Shaping a nanobody against Thymocyte nuclear protein 1

The target, Thymocyte nuclear protein 1 or a domain of it: MRVVCVCFQEMKFSIDDLAAAPNQTSCWDGVRNYQARNMMRDKMKAGDLGFFYHSSCPEPGIVGIVKVTKESYPDHSSWNKSSGHFDPRSVPESPIWFMVDVQLVRRLSRLISLHELKGYSDELQGLRLIARGSRLSIQPVAPDHWHRILALE

The starting nanobody: QVQLQESGGGLEQAGDSLRLSCAASGLTFEEYIDGWFRQAPGKEREFVAYILSSDGLTYYTNSVKGRFTISRDNAKNTVYLQMNSLKPEDTAVYYCARDPEGGTGTPPEDYDYWGQGTQVTVSS

Co-folded model of the target and the binder:
């Protein structure tokens, strides 16, 4: 079982938006960096768990747990000129961008903020989420880091 | 840290070929994008080509498609730009760059590491 951290800009897609979606499930379209694309296309499997992380907000942090329910498939928003995610480099016969579906497993009982996580940097050594300058929207989480973060709850 | 050093620039005639090299040294990343950019006098730095370390996927700006080829020698930690059928408008300082975070490949602001540049001049 692989565990990940899934980073969403809160103003664009929050945990409340996911909870309100049909079956608390949404496609995760619009990923436009190659490391995240490779994680989705090549590594993520149905049943994989992840932290739902709010970014670009007053208090960034982990707010819930999600599960991958549909493995990677082409992100068709890349072909739609009226979408905010259009990319003319991607074509249906040779797609560049991919997405997965995620389903809300549960909310955390409290926000585990980025500020708090950085206070455990020794215990979370190597976690990309707390590294300076990280821009990844999908990040692997080692199993021992996963358990240590959940213990903060 | 990664240090990048370009070489192979020079003065060429239109229609000639030239190969640029970019040697990388220092810490390596498991996944990254290597790119070539160029800047003509009085113009902004523009994207030329990129190659992914993960699977070798390449992409080229339209003005160089079919003429330029980006490639990589992993054993030498070196990326190349083979420039065929050179035109005067290819005259620029060429920079190699590396993005360890895996952005989209074309915006220069996604690249964290840059070489010093090598001048390519193509006379008509």
């Amino acid at each position: 079982m692989r565990v990940v951290c899934v980073c969403f800009q809160e103003m664009k897609f929050s945990i409340d938006d996911l909870a309100a979606a049909p079956n608390q499930t949404s496609c995760w379209d619009g990923v436009r960096n190659y490391q995240a694309r490779n994680m989705m296309r090549d590594k993520m499997k149905a049943g994989d768990l992840g932290f739902f992380y709010h970014s670009s907000c007053p208090e960034p942090g982990i707010v819930g747990i999600v599960k991958v329910t549909k493995e990677s498939y082409p992100d068709h928003s890349s072909w739609n000129k009226s979408s905010g995610h259009f990319d003319p480099r991607s074509v249906p016969e040779s797609p560049i961008w991919f997405m997965v579906d995620v389903q809300l497993v549960r909310r955390l009982s409290r926000l585990i903020s980025l500020h708090e996580l950085k206070g455990y940097s020794d215990e979370l050594q190597g976690l990309r989420l707390i590294a300076r300058g990280s821009r990844l929207s999908i990040q692997p989480v080692a199993p021992d880091h996963w358990h240590r973060i959940l213990a903060l709850e | 840290q990664v240090q990048l050093q370009e070489s192979g620039g020079g003065l060429e005639q239109a229609g000639d070929s030239l190969r640029l090299s970019c040697a990388a040294s220092g810490l390596t990343f498991e996944e990254y994008i290597d790119g070539w950019f160029r800047q003509a006098p009085g113009k902004e730095r523009e994207f030329v080509a990129y190659i992914l370390s993960s699977d070798g996927l390449t992409y080229y700006t339209n003005s160089v498609k079919g003429r330029f080829t980006i490639s990589r020698d992993n054993a030498k930690n070196t990326v190349y730009l083979q420039m065929n059928s050179l035109k005067p408008e290819d005259t620029a300082v060429y920079y190699c760059a590396r993005d360890p975070e895996g952005g989209t490949g074309t915006p220069p602001e996604d690249y964290d590491y840059w070489g010093q540049g090598t001048q390519v001049t193509v006379s008509s």

The site on the target combines helical residues Y34, Q35, R37, N38, R41 and D42 with strand residue W97 and loop residues R32, N33, R89, R135 and L136. Numbering is sequential along each chain, with no antibody scheme. All structures and outcomes here are computed, and none has been confirmed by experiment. Each step mutates the nanobody and is compared with the reference, the best design so far.

In CDR2, S54 hydrogen-bonds to target N38, and Y59 rests against target R89. What follows from S to H at position 54 with Y to L at position 59?

Prediction: The pair ranks far worse, with no reliable pose. Histidine may crowd the serine's spot, or leucine may be a poor substitute for a ring beside arginine.

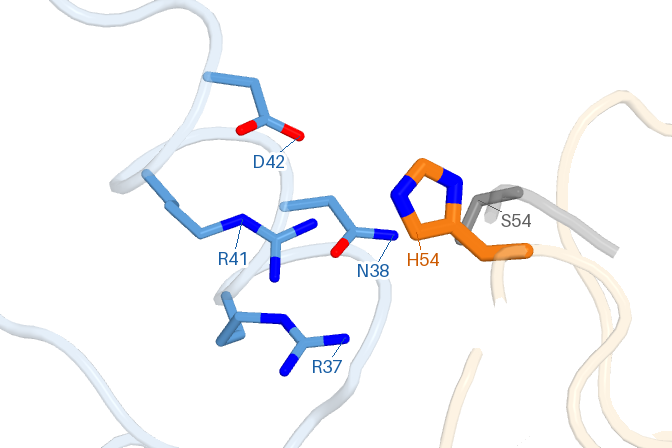
S to H at position 54 near target R37, N38, R41 and D42, with the old side chain gray, the new one orange and target residues blue. The close-ups each come from a single predicted structure, whose polar contacts are dashed; the text follows the consensus of the predictions, so the two can differ.

D55 in CDR2 forms a salt bridge with target R41, while G103 in CDR3 bonds backbone to backbone with target Y34. How do D to W at position 55 and G to E at position 103 fare?

Prediction: They are computed to be highly unfavorable, leaving the pose uncertain. Either the lost charge pair or a side chain replacing glycine could be responsible.

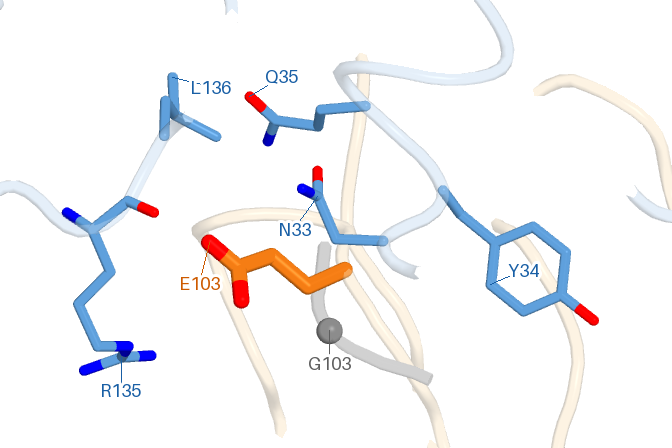
G to E at position 103, laid onto the earlier pose beside target N33, Y34, Q35, R135 and L136.

Nearby, G102 also bonds to the backbone of target Y34, and T104 touches target R32 while its backbone bonds to target R89. What about G to D at position 102 with T to L at position 104?

Prediction: This is very damaging, and no dependable complex emerges. The loop may lie too close to the target for larger residues.

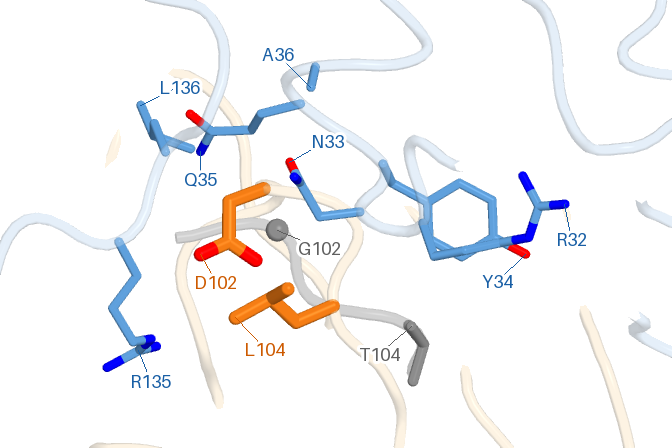
The mutations at 102 and 104, laid onto the earlier pose near target R32, Y34, Q35 and R135.

Elsewhere in CDR3, the backbone of P100 bonds to target Q35, and D112 pairs with target R135. What happens with P to I at position 100 and D to L at position 112?

Prediction: The variant ranks much worse and cannot be placed with confidence. It gives up both proline's rigidity and a complementary charge, and either might matter.

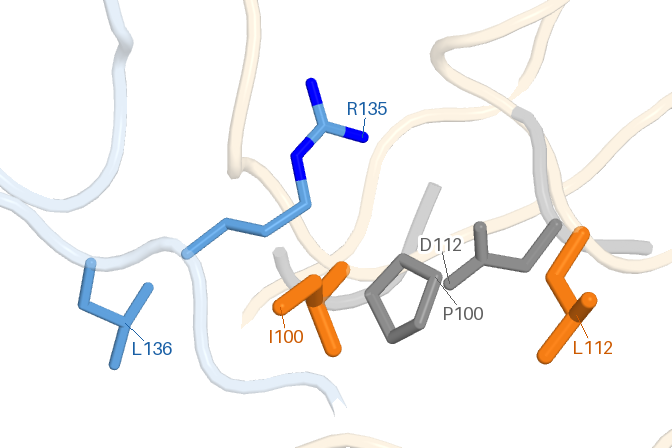
The mutations at 100 and 112, with target R135 and L136.

L52 in CDR2 lies against target Y34. What if L to F at position 52 accompanies P to M at position 100, where the backbone bonds to target Q35?

Prediction: The combination is strongly unfavorable, with no trustworthy pose. The ring may not fit, or methionine may loosen CDR3.

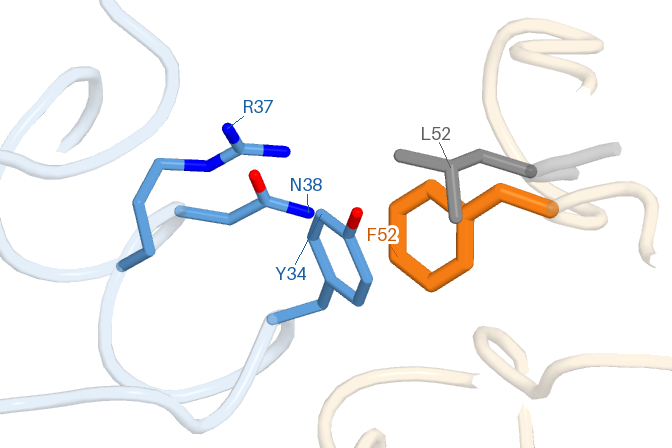
L to F at position 52, with target Y34, R37 and N38.

I33 in CDR1 also leans on target Y34, whereas G105 in CDR3 has no lasting target contact. How do I to V at position 33 and G to M at position 105 compare?

Prediction: They rank far worse, and the pose is unresolved. Valine could leave a gap, or the loop could need glycine's flexibility.

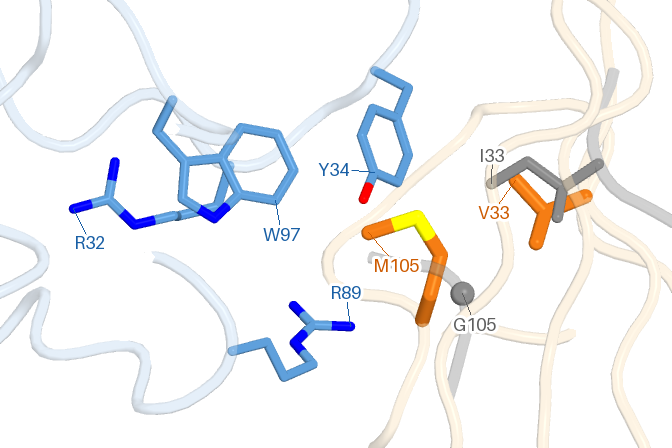
The mutations at 33 and 105, with target R32, Y34, R89 and W97.

E31 in CDR1 hydrogen-bonds to target N38. What does E to D at position 31 do?

Prediction: It is advantageous, and the variant becomes the reference. D31 keeps the bond and now touches target Q35, which also gains a backbone bond with nanobody G102. The shorter acid probably lets both loops settle closer.

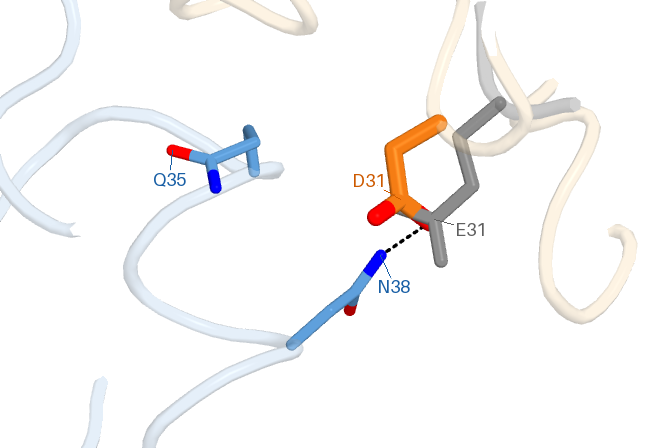
E to D at position 31, with target Q35 and N38.

G102 now bonds to the backbones of target Y34 and Q35. What comes of G to Y at position 102?

Prediction: The mutation is severely damaging. The tyrosine lies against target Q35 and L136, but the backbone bonds disappear, as do nanobody D31's contacts with Q35 and N38. A side chain here seems to push the partners apart.

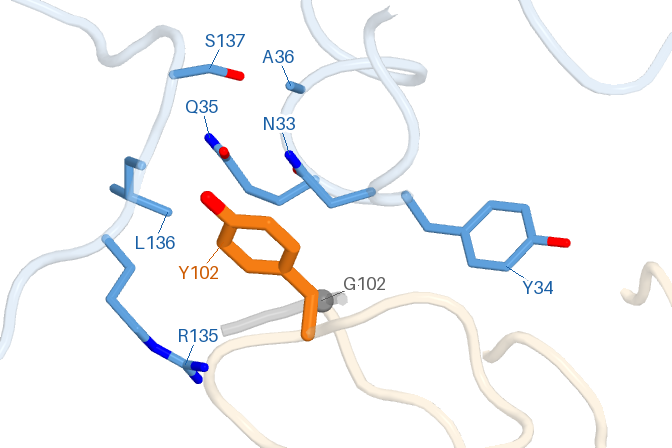
G to Y at position 102, among target residues including Y34, Q35 and L136.

F29 in CDR1 touches target R128, and L57 in CDR2 touches target Y34. What is the effect of F to D at position 29 with L to E at position 57?

Prediction: This ranks better, and both mutations join the reference. E57 forms salt bridges with target R37 and R41. D29 makes no stable contact, but its neighbor E30 pairs with target R128. Nanobody D31 loses touch with Q35, and D55 loses a bridge to R37. Added negative charge plausibly suits this arginine-rich surface, though neither mutation is tested alone.

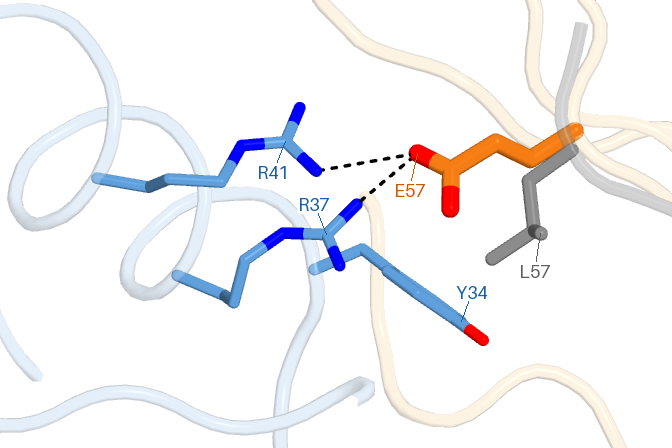
L to E at position 57, with target Y34, R37 and R41.

Y50 in CDR2 lies against target Y34 and hydrogen-bonds to it and to target R89; G102 holds the backbones of Y34 and Q35. Where do Y to R at position 50 and G to P at position 102 lead?

Prediction: The result is highly unfavorable, without a credible pose. Arginine may repel R89, while proline restricts the backbone and has no amide hydrogen to donate.

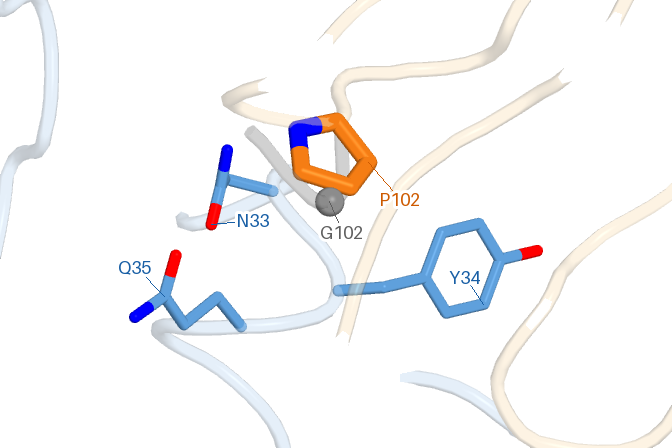
G to P at position 102, with target N33, Y34 and Q35.

T106 in CDR3 rests on target R89. How does T to K at position 106 fare?

Prediction: It ranks far worse. The lysine finds no steady partner, and a new backbone bond from nanobody D110 to target R135 does not compensate. Repulsion from R89 is a likely cause.

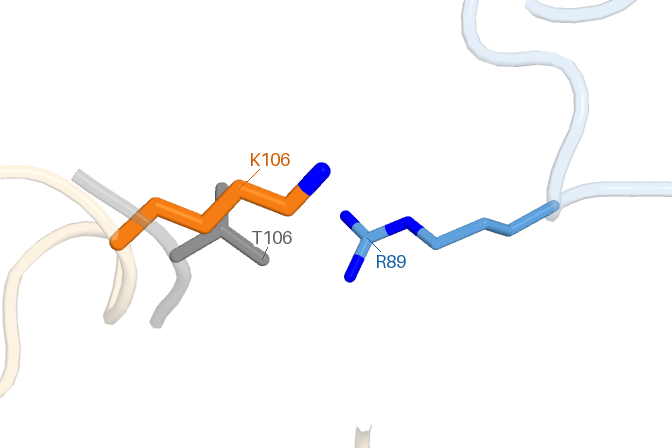
T to K at position 106, with target R89.

D55 pairs with target R41, and T104 now bonds to target R89 through both backbone and side chain. What about D to Q at position 55 with T to S at position 104?

Prediction: The pair is computed to be favorable and is carried into the reference. Q55 hydrogen-bonds to target D42, S104 keeps only the backbone bond to R89, and nanobody E30 loses target R128. With E57 already serving R41, a neutral amide may suit acidic D42 better, but the smaller serine could also contribute.

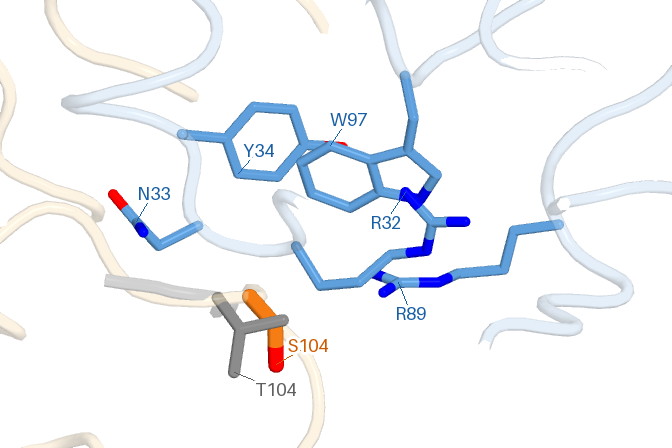
T to S at position 104, with target R32, N33, Y34, R89 and W97.

The backbones of G103 and S104 bond to target Y34 and R89, respectively. What follows from G to W at position 103 with S to L at position 104?

Prediction: These are very damaging, and no convincing pose is found. Added bulk probably keeps the loop from lying against the target.

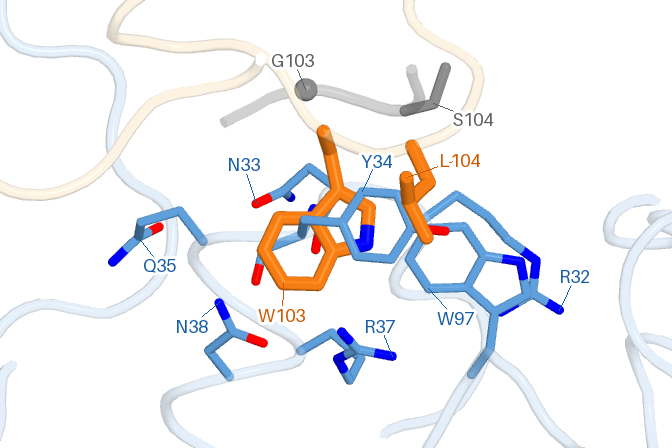
The mutations at 103 and 104, laid onto the earlier pose near target R32, N33, Y34 and W97.

L52 still lies against target Y34. What does L to F at position 52 do by itself?

Prediction: It ranks much worse, again with no reliable pose. This mutation alone is enough to do the damage, suggesting that the space beside Y34 fits leucine but not a phenyl ring.

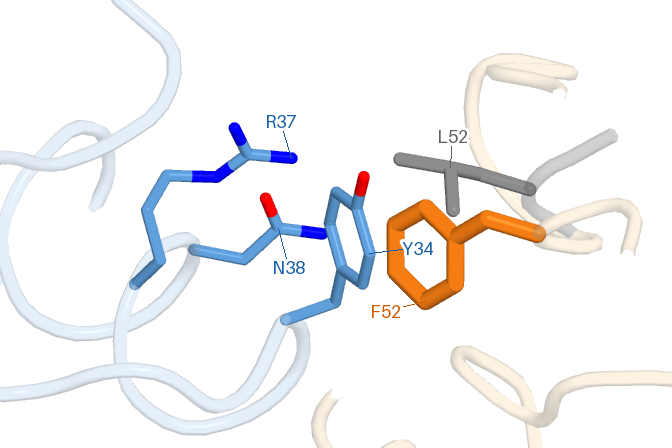
L to F at position 52, beside target Y34, R37 and N38.

G103 bonds to the backbone of target Y34. What happens with G to T at position 103 alone?

Prediction: This is strongly unfavorable. The backbone bond survives, so the contacts do not explain the drop. The loop may need a conformation that glycine adopts most easily.

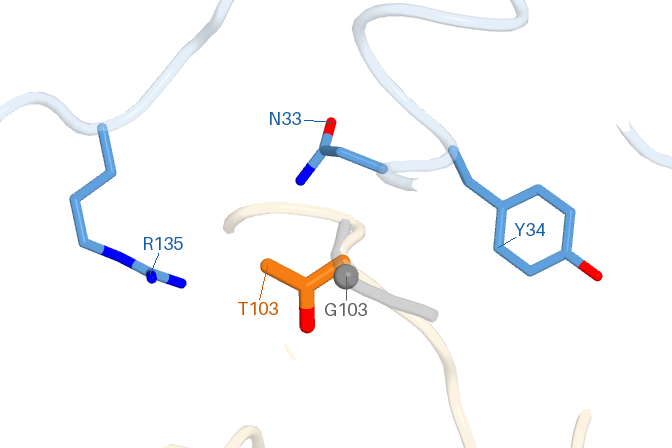
G to T at position 103, with target N33, Y34 and R135.

The best design carries D29, D31, Q55, E57 and S104. It ranks far better than the start, and its predicted interface is moderately confident.

Its sequence: QVQLQESGGGLEQAGDSLRLSCAASGLTDEDYIDGWFRQAPGKEREFVAYILSSQGETYYTNSVKGRFTISRDNAKNTVYLQMNSLKPEDTAVYYCARDPEGGSGTPPEDYDYWGQGTQVTVSS

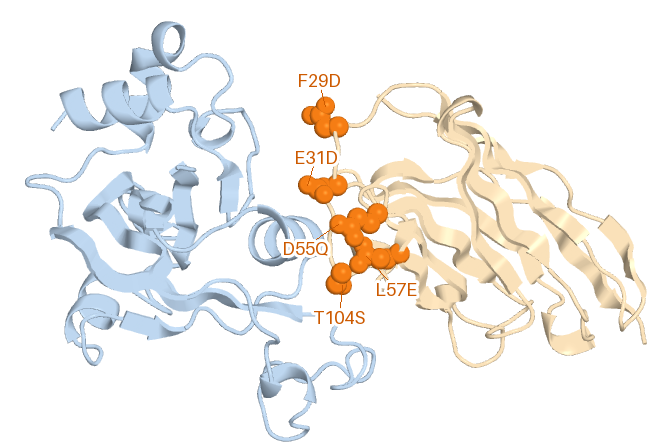
The final complex, with the target pale blue, the nanobody pale orange and the changed side chains as orange spheres.

What does this target want from a binder? The predictions favor a close fit around target Y34, supplied by nanobody I33, Y50 and L52, with glycines at 102 and 103 bringing the CDR3 backbone against target Y34 and Q35. Target R89 is held by Y50, Y59, T106 and the backbone of a small residue at 104.

Along the target helix, they favor a short acid at 31, joining S54 at target N38. The preferred designs also have glutamate at 57 for target R37 and R41 and glutamine at 55 for target D42, though each arrives with another mutation. They disfavor replacing glycine at 102 or 103, phenylalanine at 52, and lysine at 106 beside target R89.